# Substitutions in a minibinder designed against 3-phosphoglycerate kinase

The target was a sequence annotated as 3-phosphoglycerate kinase from Gammaproteobacteria, possibly a single domain of the protein. The site comprised a loop running from S64 to P69, further loop residues W17, N89, H90, Q91, I93 and R94, and the strand residues R61, R63 and R96.

Target sequence: MRTCFMLAGLLMVAPAWSFPFEVSEKIKGVDIAVETMDLGDNTGAVSLENYGSDAAQCNVRFRSGPGVPVSRNARIEPGQKSHVTAGFNHQVIRMRVDVRCQPAKGKR

The binder had 68 residues and met the site with helices 1 and 2.

Starting design: MSIKEAEELFRRIHKAFQKIHNETLALEKKTGDRAAVLRMAYAVEDAWDRVVEVYEALMKELEAEENQ

All structures and effects were computed, with mutants compared by their predicted interfaces, and none was measured. Each substitution was made in the binder that was best so far, called the incumbent.

## 1. Q18->R

Binder Q18, in helix 1, lay against target P66. Its replacement by arginine was computed to be unfavorable. R18 kept that contact and hydrogen-bonded to target N89, including its backbone, but binder H21 lost its contacts with target H90, Q91 and I93. The longer side chain may have gained its bonds at the expense of its neighbor's fit.

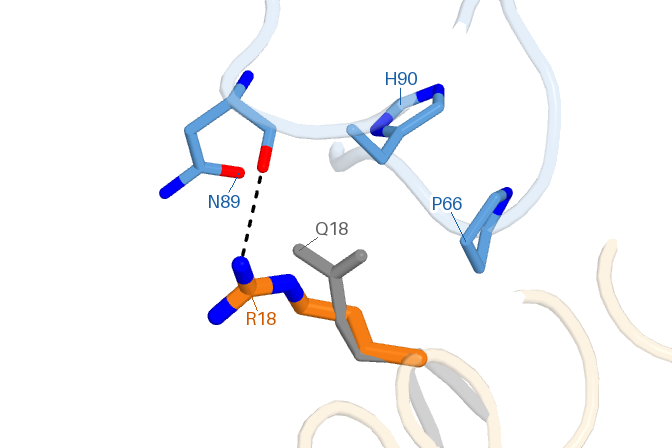
Q18->R near target P66, N89 and H90, with the old side chain in gray, the new one in orange and target residues in blue. These views use one predicted model apiece and draw its polar contacts as dashes; the text counts only contacts that most of the models share.

## 2. D49->E

In helix 2, binder D49 formed salt bridges with target R63 and R96. Lengthening it to glutamate brought a predicted loss. E49 retained both bridges, and binder D46 gained one with target R96, so the contacts did not explain the result. The shorter aspartate may have placed the same charge with less strain.

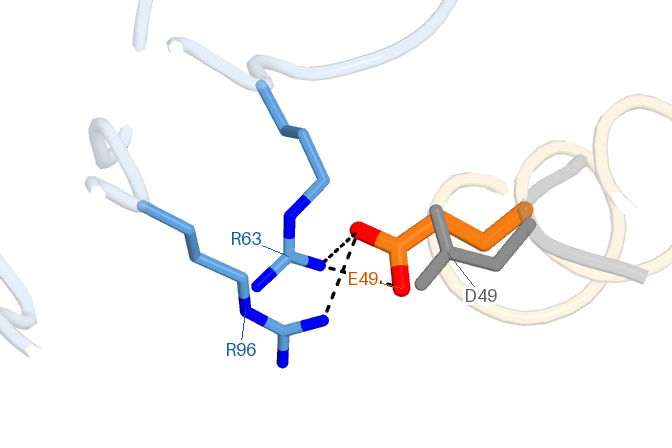
D49->E beside target R63 and R96.

## 3. R34->M

Binder R34, in helix 2, rested against target W17. With methionine there, predicted binding was essentially unchanged. M34 also touched the tryptophan, while binder E45 lost its packing against target R94. The arginine's charge therefore seemed dispensable.

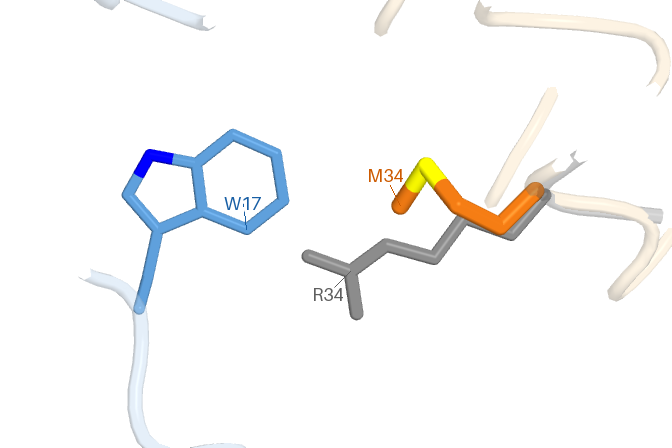
R34->M beside target W17.

## 4. E56->W

This mutant placed tryptophan at binder E56, a helix 2 residue that formed a salt bridge with target R61. The modelled interface deteriorated. W56 found no stable contact with the target, so the added bulk apparently offered nothing in return for the lost charge pair.

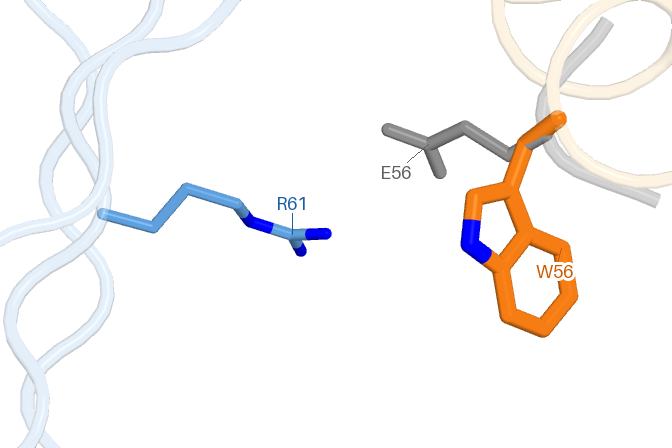
E56->W near target R61.

## 5. E45->L

Binder E45, in helix 2, lay against target G65 and R94, hydrogen-bonding to the glycine backbone and forming a salt bridge with the arginine. Leucine was predicted to destabilize the complex strongly. L45 touched target G65, I93 and R94 but could make neither polar interaction, and binder W48 lost its hydrogen bond to target P66. New contacts from binder Y42, D46 and W48 did not compensate. This pocket probably needed the carboxylate more than it needed nonpolar surface.

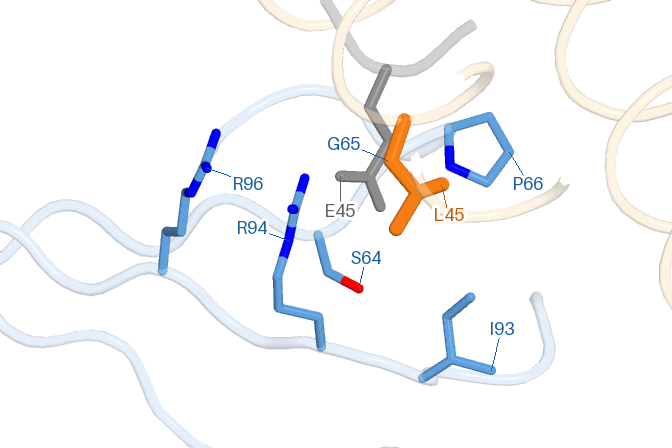
E45->L among target S64, G65, P66, I93, R94 and R96.

## 6. F17->V

Binder F17, in helix 1, only grazed target P66. Changing it to valine produced a large predicted loss. V17 made firmer contact with the proline, and binder D46 gained a salt bridge with target R96, yet binder H21 lost its hold on target H90, Q91 and I93. The effect seemed indirect: the small side chain may have given too little support to the helix around H21.

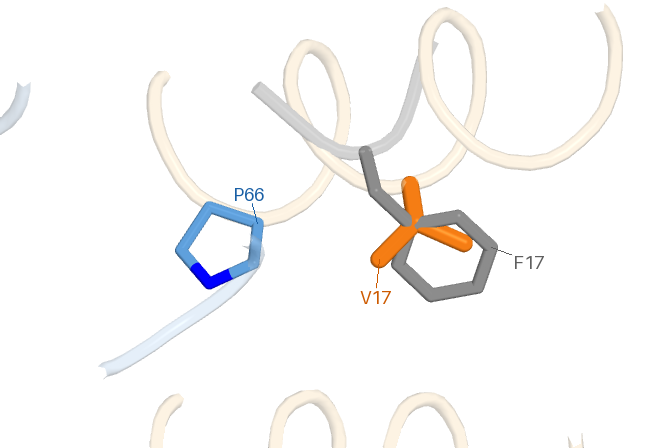
F17->V beside target P66.

## 7. W48->Q

The helix 2 tryptophan W48 lay against target P66 and G67 and hydrogen-bonded to the backbone of both. Glutamine in its place was computed to be highly unfavorable. The mutant could not be positioned reliably on the target, so its contacts could not be assigned. A proline-glycine segment exposes much of its backbone, and the flat indole probably suited it by combining broad coverage with a hydrogen-bond donor.

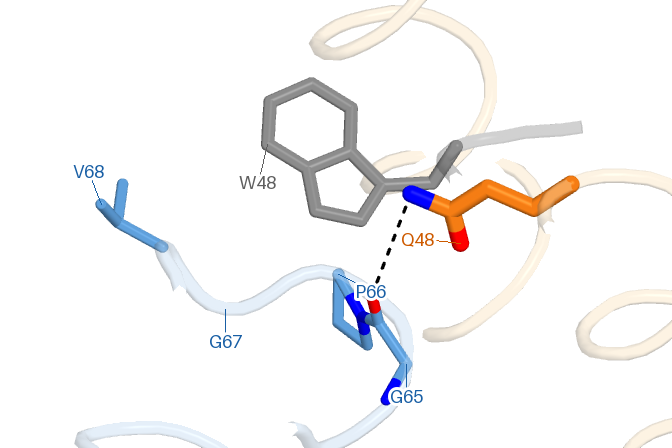
W48->Q beside the target loop of G65, P66, G67 and V68.

## 8. Y42->R

Binder Y42, in helix 2, contacted target I93 and R94. Arginine left predicted binding about the same. R42 still touched target R94, despite bringing like charges together. Binder H21, E45 and D49 lost contacts with target I93, R94 and R63, respectively, while binder W48 gained one with target V68. These shifts did not explain the neutral outcome, which suggested a tolerant position. Y42 was kept.

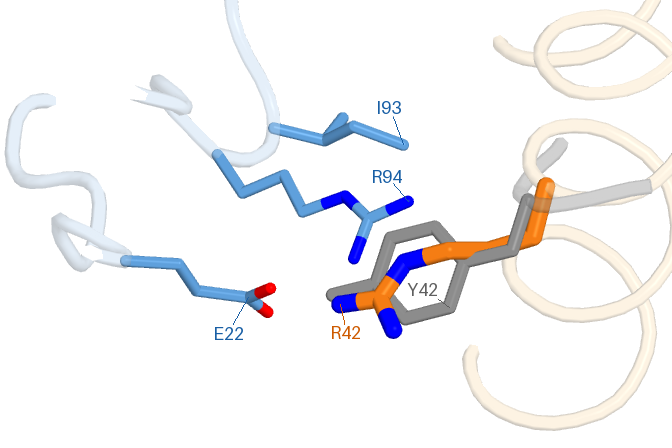
Y42->R near target E22, I93 and R94.

## 9. L25->S

Binder L25, in helix 1, sat against target Q91 and I93. On substitution with serine, the modelled interface deteriorated sharply. S25 hardly reached either residue, and binder L38 also lost contact with target I93. The leucines had probably formed a hydrophobic patch around that isoleucine, which a small polar side chain could not maintain.

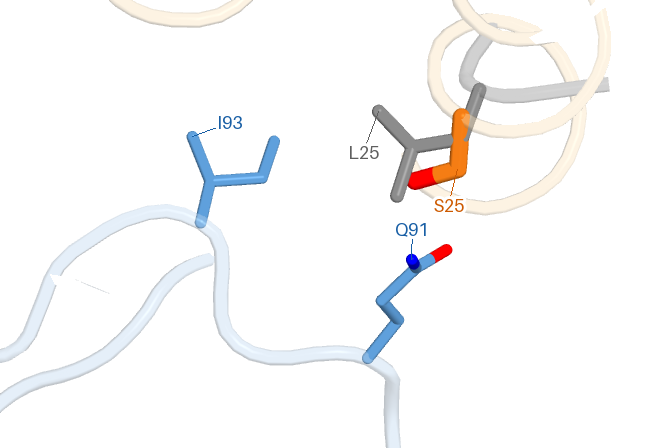
L25->S beside target Q91 and I93.

## 10. V52->A

Binder V52, in helix 2, contacted target P69. Trimming it to alanine greatly reduced predicted binding. A52 made no lasting target contact, binder F10 and H14 both came away from target V68, and binder H21 left target H90. Binder Q18 and Y42 gained hydrogen bonds to the target backbone. Such scattered changes suggested that the binder had shifted, and that valine had helped hold it in register with the loop.

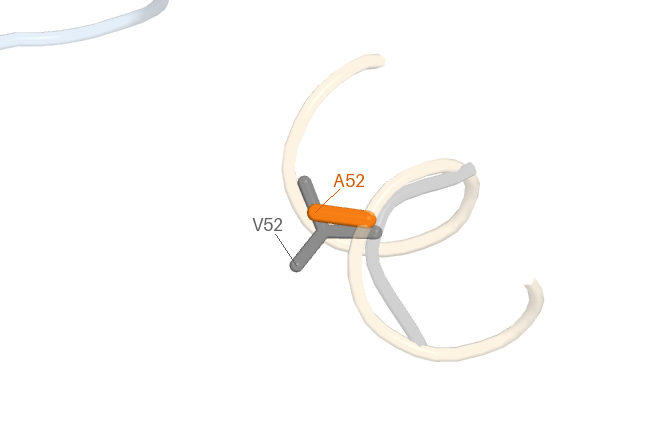
V52->A, with the old binder laid onto the new pose and no target residue close enough to be drawn.

## 11. H14->Q

Binder H14, in helix 1, hydrogen-bonded to the backbone of target P66 and touched target V68. The change to glutamine was computed to be favorable. Q14 gave up the valine contact but kept the hydrogen bond, and binder Q18 gained a bond to the backbone of target N89. The flexible amide may have reached the loop while letting helix 1 settle better. This mutant became the incumbent.

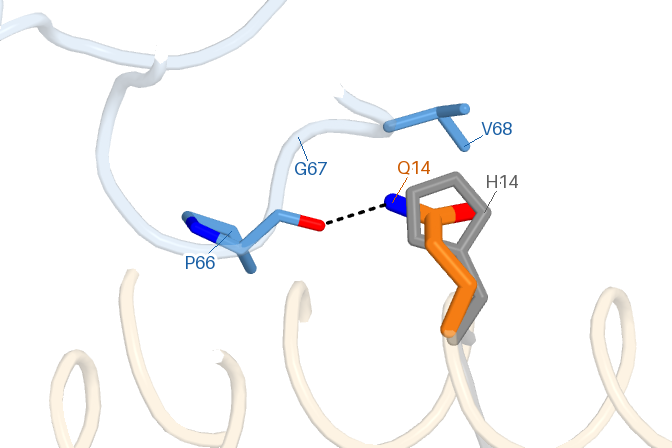
H14->Q beside target P66, G67 and V68.

## 12. H21->W

Binder H21, in helix 1, lay among target P66, H90 and I93 and hydrogen-bonded to the backbone of target Q91. Tryptophan was predicted to stabilize the complex. W21 preserved all of these interactions and extended to target G65, while binder E45 gained packing against target R96. The larger ring probably filled the space between the target loops more completely while still supplying an NH donor. The substitution was carried forward, making H14->Q/H21->W the incumbent.

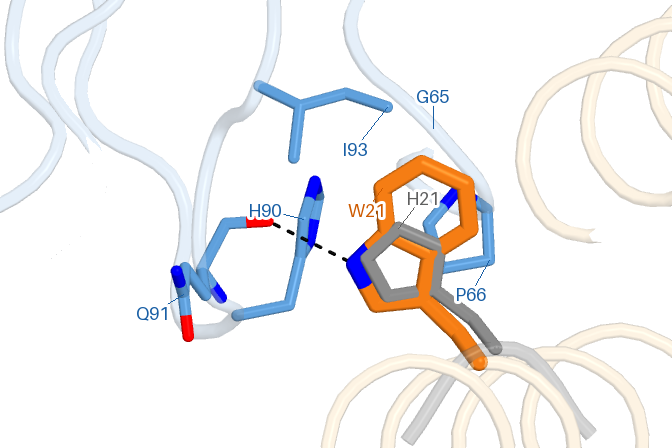
H21->W among target G65, P66, H90, Q91 and I93.

## 13. E45->Y

In the incumbent, binder E45 hydrogen-bonded to the backbone of target G65, lay against G65 and R96, and formed salt bridges with R94 and R96. A large predicted loss followed its replacement by tyrosine. Y45 touched target S64, G65, R94 and R96 and bonded to the backbone of R63 and R94. Binder D46 paired with target R96, and binder W48 exchanged its bond to target P66 for one to G65. As with leucine, new contacts apparently could not replace the negative charge between the arginines.

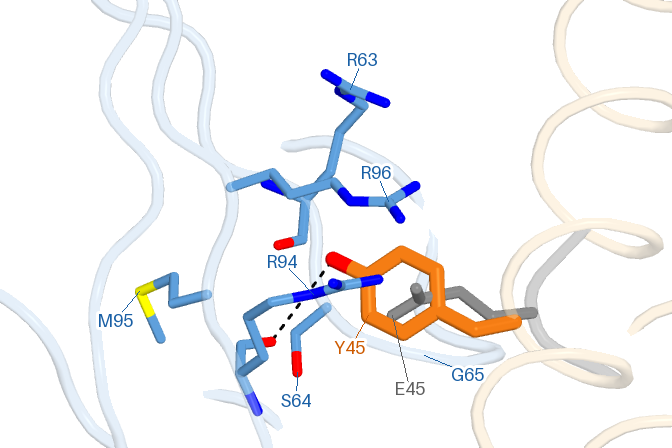
E45->Y among target R63, S64, G65, R94, M95 and R96.

## 14. F17->I

Binder F17, still only marginally in contact with target P66, was changed to isoleucine. The computed effect was neutral. I17 rested against the proline without disturbing other contacts. Its extra carbon may have supplied support that valine lacked, but the binder now also carried Q14 and W21, so the difference could not be assigned to size alone. F17 remained in the incumbent.

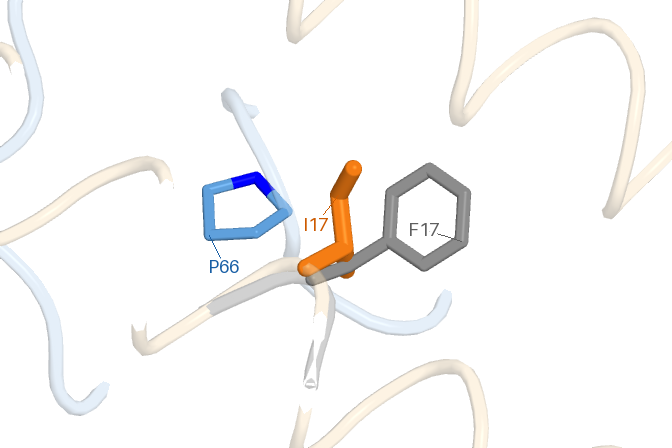
F17->I beside target P66.

## 15. E45->Q

Glutamine was substituted for binder E45, which engaged the target G65 backbone and both R94 and R96. Predicted binding fell steeply. Q45 merely touched target G65, with neither the hydrogen bond nor the salt bridges. Because glutamine has nearly the shape of glutamate, this was the clearest indication that the position depended on the carboxylate itself.

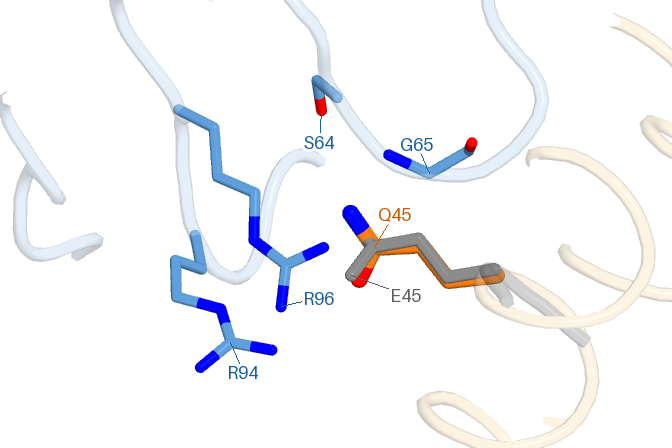
E45->Q among target S64, G65, R94 and R96.

## 16. Q14->V

Binder Q14 hydrogen-bonded to the backbone of target P66. Valine there was predicted to destabilize the complex. V14 only brushed target P66 and V68, and the bonds from binder Q18 to the target N89 backbone and from binder W48 to target P66 also disappeared. Histidine and glutamine could both reach the loop with a donor, whereas the short, nonpolar valine could not, which probably loosened the surrounding network.

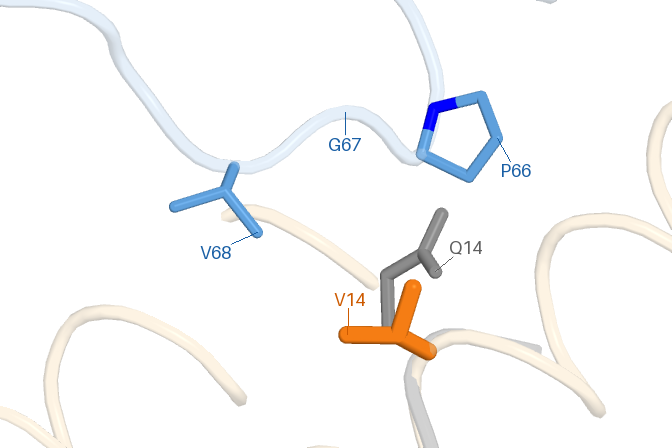
Q14->V beside target P66, G67 and V68.

## 17. R34->L

Binder R34, which lay against target W17, was replaced by leucine. The modelled interface neither improved nor deteriorated appreciably, although L34 had no persistent target contact. Together with the methionine mutant, this suggested that the contact from position 34 contributed little. R34 was retained.

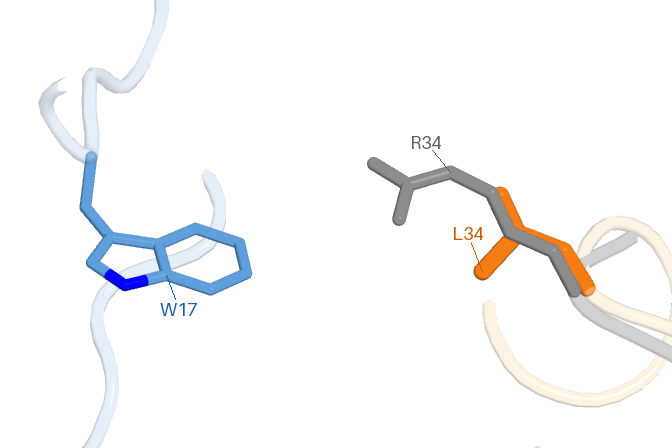
R34->L near target W17.

## 18. Q18->D

In the incumbent, binder Q18 hydrogen-bonded to target N89, including its backbone. Aspartate gave no clear predicted gain or loss. D18 lacked these bonds and only skimmed target P66 and H90, so bonding to N89 appeared optional. This fit the idea that the earlier arginine had been unfavorable through its effect on binder position 21. Q18 was kept.

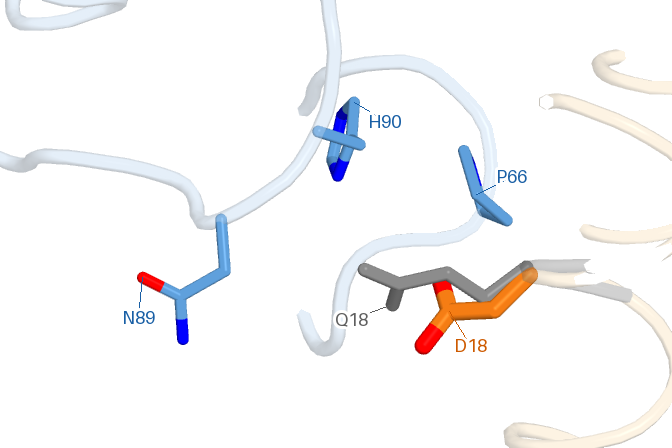
Q18->D near target P66, N89 and H90.

## The resulting design

The best design overall was H14->Q/H21->W. It showed a large predicted gain over the starting design, and its interface was modelled with confidence.

Final design: MSIKEAEELFRRIQKAFQKIWNETLALEKKTGDRAAVLRMAYAVEDAWDRVVEVYEALMKELEAEENQ

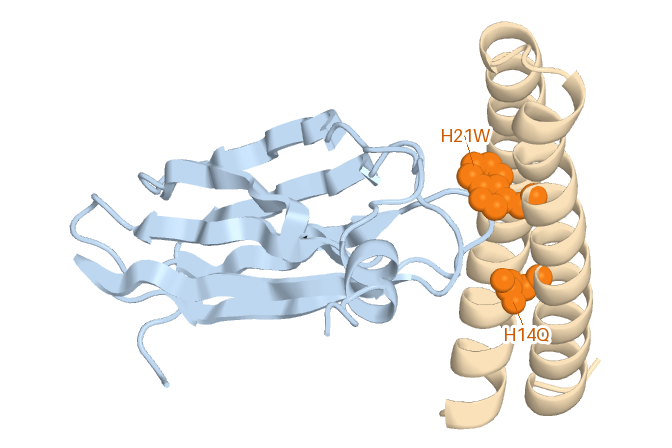
The whole final complex, with the target in pale blue, the binder in pale orange and the side chains that differ from the start as orange spheres.

## What the predictions favored at this site

The predictions favored a binder that enclosed the target G65–P69 loop with shape-matched side chains and hydrogen bonds to its backbone. On the binder, this meant tryptophan at 48 over target P66 and G67, tryptophan at 21 between that loop and target H90, Q91 and I93, and glutamine at 14 reaching target P66. Hydrophobic support came from leucine at binder position 25 against target I93 and valine at 52 against target P69.

The target's arginines were best met by acids: glutamate at binder position 45 for R94 and R96, aspartate rather than glutamate at 49 for R96, and glutamate at 56 for R61. Binder positions 34 and 42 tolerated the changes tried, as did 17 with isoleucine and 18 with aspartate.

The predictions argued against removing the charge at binder positions 45 or 56, shrinking the side chains at 25, 48 or 52, and placing valine at 14 or 17 or arginine at 18. Extra contacts alone were a poor guide, since several mutants gained them while losing a charge pair or disturbing a neighbor.